A binder at this site on cytochrome c oxidase assembly factor 7, from a ray-finned fish, faces mixed chemistry. The target's helices set leucines among acidic, basic and polar side chains, so covering the greasy surface risks stripping water from groups that need a partner.

Target sequence: MDGGPDVGVAQKYYDKACAGGFAPSCFNLSALYIKGAPGLDKDMALALKFALEACQLGHVWGCANASRMYKLGEGTVRDDKKAEELKNRARQLHSQQKERQLSFGE

Starting nanobody: EVQLVESGGGLVQPGGSLTLSCAASGFNVFFGTIAWYRQAPGKKRELVAGVRLFFSKYYMDSVKGRFTISRDNAKNSVYLQMNSLRAEDTAVYYCAAARNARSPTEYWGQGTLVTVSS

Folding the sequences together gives this model.
């Protein structure tokens, strides 16, 4: 399936890896539902769900995207407090990743 | 290492109130999946209330409207406010946590006894 356009196969692969705790696949799955594709309708509620799963697993952009969705009311009712909490999580994760990179190359 | 320490249990009359606390270390209560379970003598452990994915709260049917789960991120603690207590609420209450919403529960506290009796 190298480079194939089968959105259904990509979606199933990302979901399995996300369920197994692989944060980048949760993020990719969120992005897929933000954009939609032939055969897969855009779904901002699912996009938020998977962004939150990525965030819980430590993905900086998962947290940042979920924050934006709460701030704009995309896939959820607008909630500036929840948006700010998720934004702070993203900053915390970014700082932790930066510290590890400076100390031990991670 | 993850530790969950419950407190606030005790003896209370029917209709009374108690607040249970769960202080966590090695585990972030805001970002994690955390819940209260209870086990009455001779019965299976049951999920009472939880927070699975940041803001999504769950309550078992028999406690809805009577129990409220909350978090204090500054104290890294989770609370269970129990109002209108009944004899059937008598149990050992456990704070429990999982790494994420899709993981099975992995971490358990020692439990705190709640007795509802006249």
């Amino acid at each position: 399936m190298d480079g194939g356009p089968d959105v259904g196969v990509a979606q199933k692969y990302y979901d399995k890896a996300c369920a197994g705790g692989f944060a980048p696949s949760c993020f990719n799955l969120s992005a897929l539902y933000i954009k939609g594709a032939p055969g897969l309708d855009k779904d901002m509620a699912l996009a938020l769900k998977f962004a939150l799963e990525a965030c819980q697993l430590g993905h900086v952009w998962g947290c940042a995207n979920a924050s934006r969705m709460y701030k704009l009311g995309e896939g959820t009712v607008r909630d500036d407090k929840k948006a700010e909490e998720l934004k702070n999580r993203a900053r915390q994760l970014h700082s932790q990743q930066k510290e590890r990179q400076l100390s031990f190359g991670e | 290492e993850v530790q969950l320490v419950e407190s606030g249990g005790g003896l209370v009359q029917p209709g009374g109130s108690l607040t249970l606390s769960c202080a966590a270390s090695g585990f972030n209560v805001f970002f994690g999946t955390i819940a209260w379970y209870r086990q009455a003598p001779g019965k299976k452990r049951e999920l009472v209330a939880g927070v699975r994915l940041f803001f999504s709260k769950y309550y078992m049917d028999s406690v809805k409207g009577r129990f409220t789960i909350s978090r204090d991120n500054a104290k890294n603690s989770v609370y269970l406010q129990m109002n209108s207590l009944r004899a059937e609420d008598t149990a050992v209450y456990y704070c429990a946590a999982a790494r994420n919403a899709r993981s099975p529960t992995e971490y358990w506290g020692q439990g705190t006894l709640v007795t509802v009796s006249s």

Every structure and change in binding described here is computed, not measured. Numbering is sequential along each chain and follows no antibody scheme. Each mutant is made from the working design, the best binder so far, and replaces it only if predicted to be better.

## Mutant 1

Binder R52, in CDR2, grazes target Q56, while binder F54 lies against target L52, C55, Q56 and L86. Would you expect R52T/F54V to loosen the hold?

Prediction: Yes, it loosens greatly. No reliable pose emerges. Valine may be too short to replace the ring, but the two mutations cannot be separated here.

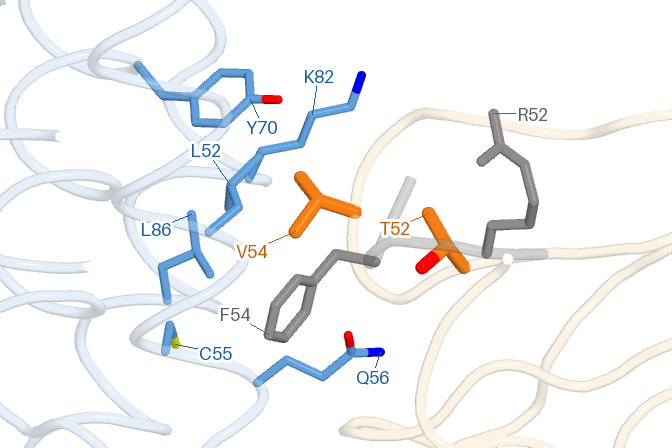
R52T/F54V on the earlier pose near target L52, C55, Q56 and L86, with old side chains gray, new ones orange and target residues blue. The close-ups each come from a single predicted structure, whose polar contacts are dashed; the description keeps to bonds found in a majority of the models.

## Mutant 2

Binder G32, in CDR1, only brushes target Q56. What does G32L do to target engagement?

Prediction: Probably weaker engagement. The binder's placement becomes uncertain. Leucine may crowd the loop or restrict a backbone shape that glycine allows.

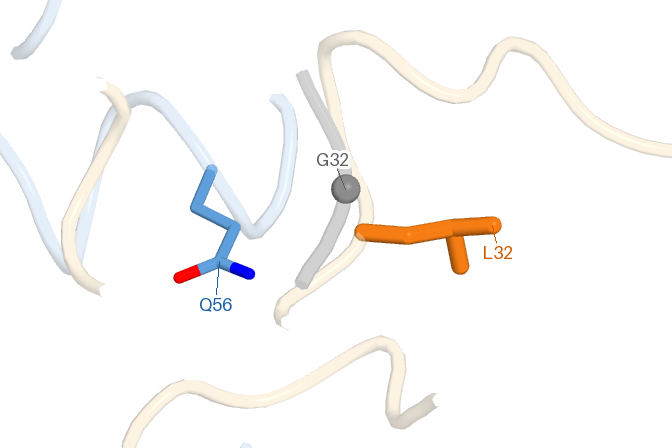
G32L beside target Q56.

## Mutant 3

Binder F54 covers target L52, C55, Q56 and L86. How would F54L change engagement?

Prediction: It weakens engagement. There is no dependable pose to inspect, but in this setting the smaller leucine may fill the largely nonpolar patch less well.

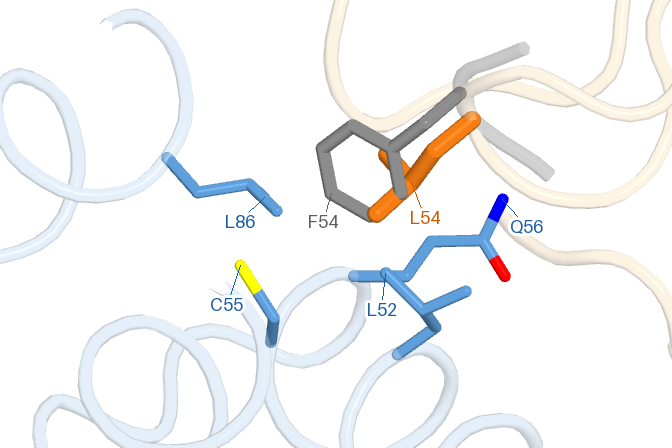
F54L among target L52, C55, Q56 and L86.

## Mutant 4

Binder L53, in CDR2, rests on target L52, E53 and Q56, and binder R99, in CDR3, skims that same glutamine. Verdict on L53D/R99P?

Prediction: Strongly detrimental. The complex cannot be modelled with confidence. Aspartate could repel target E53, proline could distort CDR3, or both.

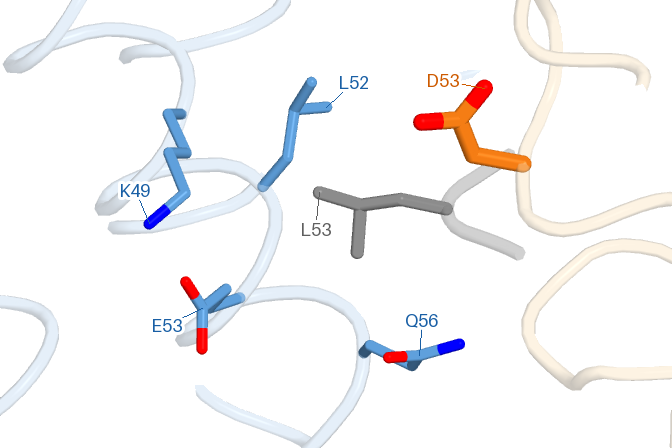
L53D on the earlier pose, near target K49, L52, E53 and Q56.

## Mutant 5

Binder R102, in CDR3, forms salt bridges with target D15 and E53 and touches A19, though the target's like-charged K49 is close. What is the expected effect of R102Y?

Prediction: Expected to diminish binding sharply. No trustworthy pose remains, plausibly because neutral tyrosine cannot replace the salt bridges.

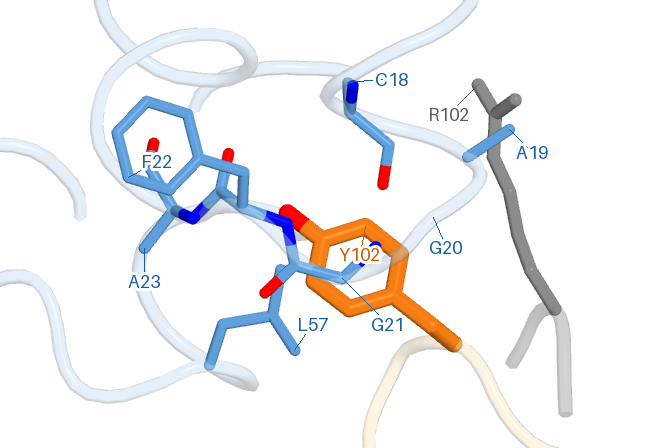
R102Y on the earlier pose, near target C18, A19, G20 and L57.

## Mutant 6

Binder F55, in CDR2, nestles against target Y70, K82 and L86. If you introduce F55T, does binding go down?

Prediction: Yes, it drops steeply. The pose is unresolved. Small, polar threonine probably cannot span the surface that the ring covers.

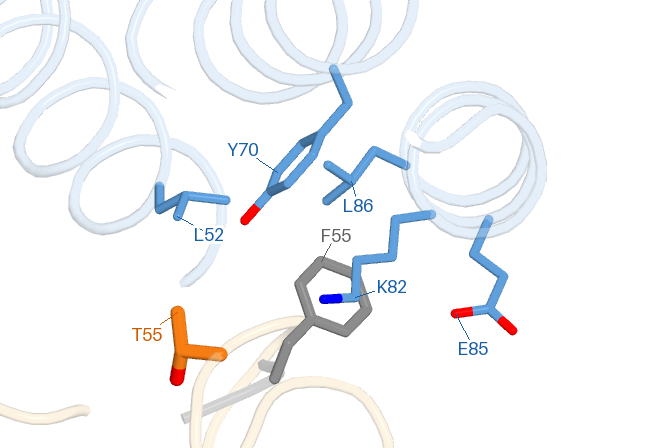
F55T on the earlier pose, near target Y70, K82 and L86.

## Mutant 7

Binder F31, in CDR1, leans on target R89 and makes a backbone hydrogen bond to target Q56. Would you expect F31W to loosen the hold?

Prediction: No, it tightens it. Tryptophan keeps both interactions, although binder L53 leaves target Q56. The broader ring may lie better against the arginine. F31W enters the working design.

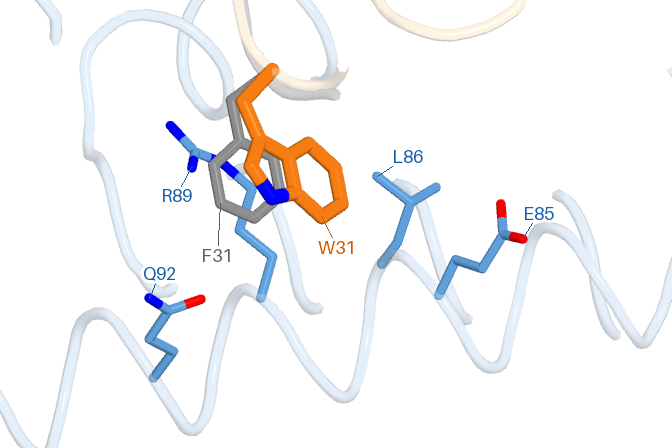
F31W near target E85, L86, R89 and Q92.

## Mutant 8

Binder G32, now next to W31, still has only glancing contact with target Q56. What does G32L do to engagement here?

Prediction: Probably much weaker engagement. Again no credible pose appears. Losses on both backgrounds suggest that this position needs glycine's small size or flexibility.

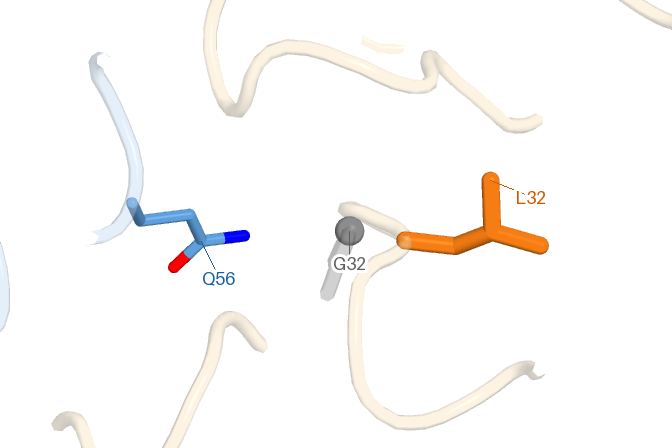
G32L shown with target Q56.

## Mutant 9

Binder F30, in CDR1, touches target E85, while binder R102 pairs with target D15 and E53. How would F30R/R102Y change engagement?

Prediction: It weakens engagement severely. The binder has no reliable placement. R102Y was very damaging alone and could account for this, leaving the effect of F30R unknown.

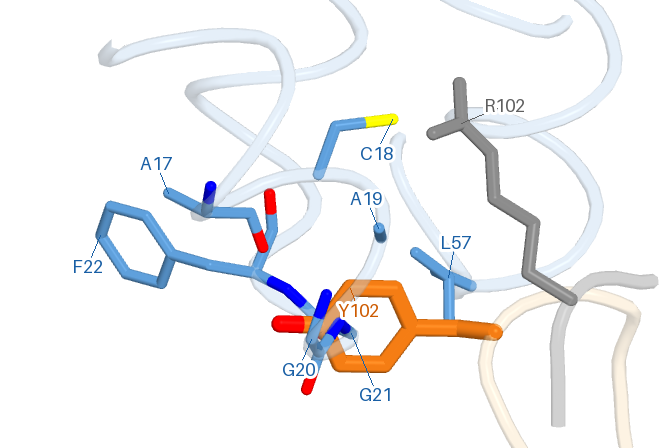
R102Y on the earlier pose, near target A19, G20, G21 and L57.

## Mutant 10

Binder F55 sits against target Y70, K82 and L86, and binder N100, in CDR3, against target L57. Verdict on F55D/N100Y?

Prediction: Detrimental. The pose shifts, and binder D55 finds no lasting partner. Binder Y100 meets target L57, G58 and L93 and hydrogen-bonds to Q96. Binder W31 gains target E85 and L86, binder F54 trades target C55 for K82, and binder L53 loses target L52 and E53. The gains apparently cannot offset the lost packing.

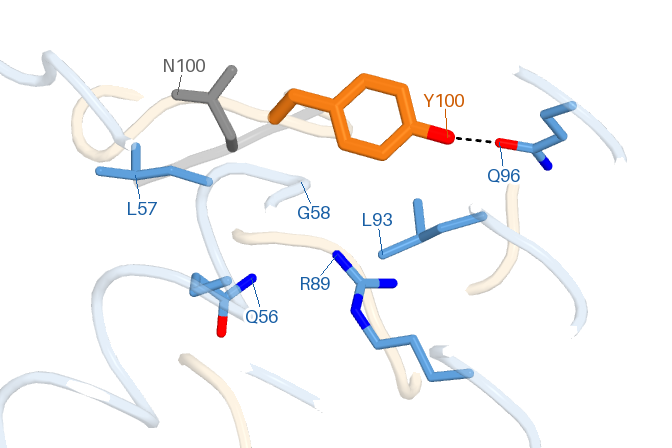
N100Y near target L57, G58, L93 and Q96, with the old binder laid onto the new pose.

## Mutant 11

Binder W31 lies on target R89, with a backbone hydrogen bond to target Q56. What effect should W31D have on binding?

Prediction: Expected to diminish it greatly. No convincing pose results. Aspartate might in principle pair with arginine, but a broad aromatic face seems to matter more.

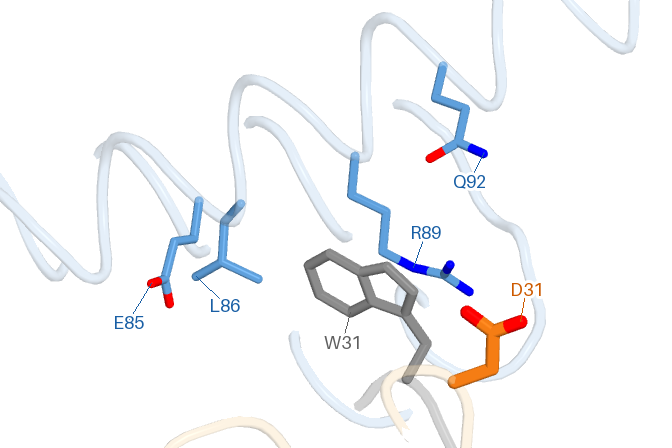
W31D on the earlier pose, near target E85, L86 and R89.

## Mutant 12

Binder R52 has no persistent target contact in the working design. If you introduce R52Q, does binding go down?

Prediction: Yes, it drops sharply. The pose becomes uncertain, and the contacts do not explain why. Arginine may support the shape of CDR2 or supply useful charge at a distance.

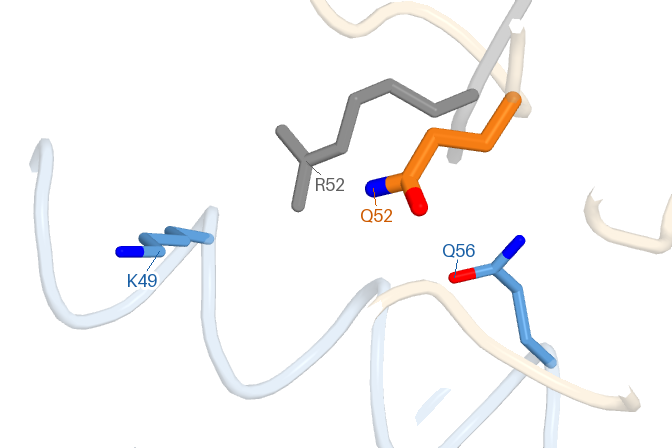
R52Q with target K49 and Q56.

## Mutant 13

Binder F54 now contacts target L52, C55, Q56, L86 and R89. Binder A101, in CDR3, makes a backbone hydrogen bond to target Q56. Would you expect F54L/A101P to loosen the hold?

Prediction: No, it tightens it. The leucine retains target C55 and Q56, and the proline presses against target E53, Q56 and L57. The backbone bonds from binder W31 and A101 to target Q56 give way to one from binder R99. Binder W31 gains target L86, and binder N100 leaves target L57 to hydrogen-bond with the backbone of target A19.

Since F54L alone hurt an earlier design, proline may help by adding packing and stiffening CDR3, but it is not tested alone. Both mutations are carried forward.

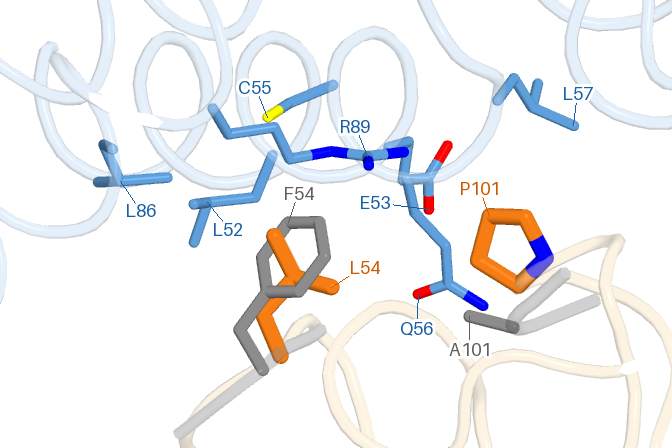
F54L/A101P near target E53, C55, Q56 and L57.

## Mutant 14

Binder F30 rests on target E85, while binder Y58, in CDR2, has no consistent target contact. What does F30Q/Y58T do to engagement?

Prediction: Probably stronger engagement. Neither new residue holds a target contact, so the contacts leave the gain unexplained, and neither mutation can take the credit alone. Both join the working design.

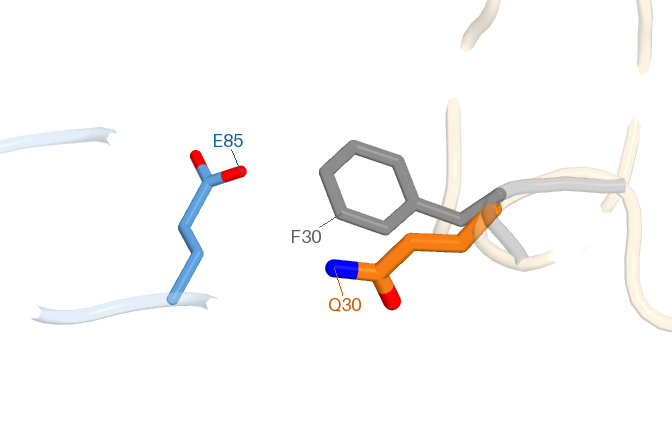
F30Q beside target E85.

## Mutant 15

Binder N100 hydrogen-bonds to the backbone of target A19, and binder P101 touches target E53, Q56 and L57. How would N100Q/P101L change engagement?

Prediction: It weakens engagement greatly. The new glutamine meets target L57 instead of A19, and the leucine keeps only target E53. Binder R99 loses its bond to target Q56, and binder R102 its packing against target E53. Longer side chains or a looser backbone may upset the fit of CDR3.

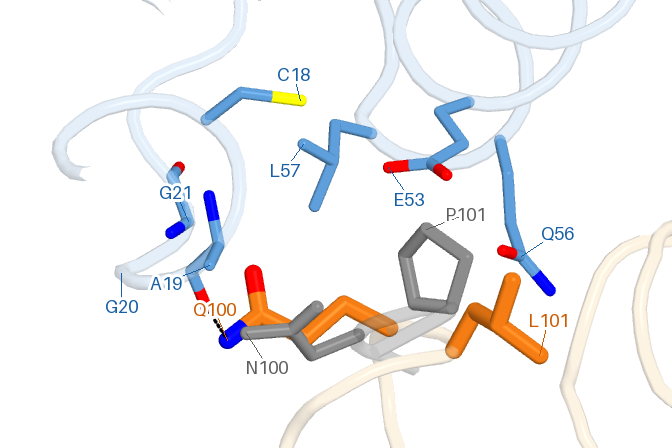
N100Q/P101L near target A19, E53, Q56 and L57.

## Mutant 16

Binder F55 still lies against target Y70, K82 and L86. Verdict on F55L?

Prediction: Strongly detrimental. The new leucine touches target L52 instead. Binder L54 leaves target Q56 for K82 and L86, while binder L53 moves from target E53 to Q56. Hydrophobicity alone seems insufficient here without the ring's size and flatness.

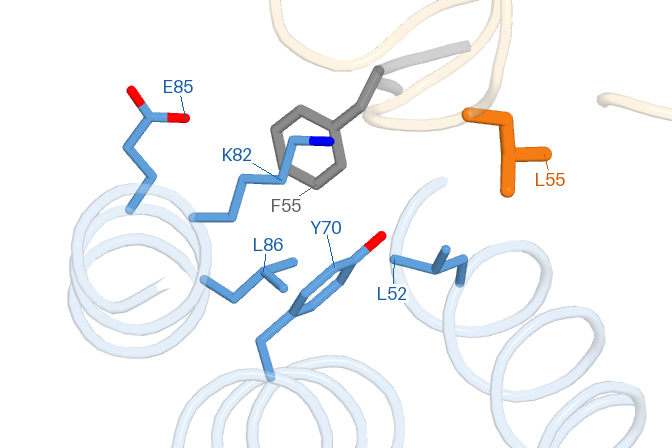
F55L near target L52, Y70, K82 and L86.

## What the predictions favor

The best design overall comes from mutant 14. It carries F30Q/F31W/F54L/Y58T/A101P and is predicted to bind far better than the start, with a confidently modelled interface.

Final sequence: EVQLVESGGGLVQPGGSLTLSCAASGFNVQWGTIAWYRQAPGKKRELVAGVRLLFSKTYMDSVKGRFTISRDNAKNSVYLQMNSLRAEDTAVYYCAAARNPRSPTEYWGQGTLVTVSS

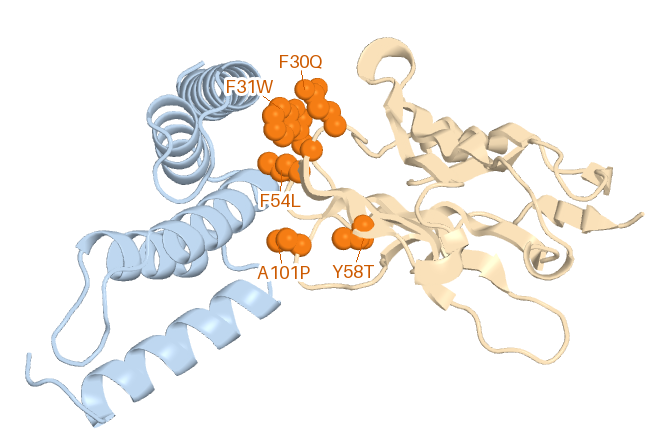
The final complex, with the target pale blue, the binder pale orange and side chains that differ from the start as orange spheres.

The predictions favor aromatic rings at binder positions 31 and 55: tryptophan against target E85, L86 and R89, and phenylalanine against target Y70, K82 and L86. Binder L53 and L54 add nonpolar packing on target E53 and Q56, although leucine at 54 is favored only in designs that also carry W31 and P101. Target Q56 also takes hydrogen bonds from binder T33 and the R99 backbone.

In CDR3, they favor asparagine at 100 to reach the target A19 backbone, proline at 101 against target E53, Q56 and L57, and positively charged arginine at 102 for target D15 and E53.

They disfavor removing the binder's rings at 31 or 55, or its charge at 102. They also argue against enlarging binder G32 or replacing binder R52, even though these residues scarcely meet the target.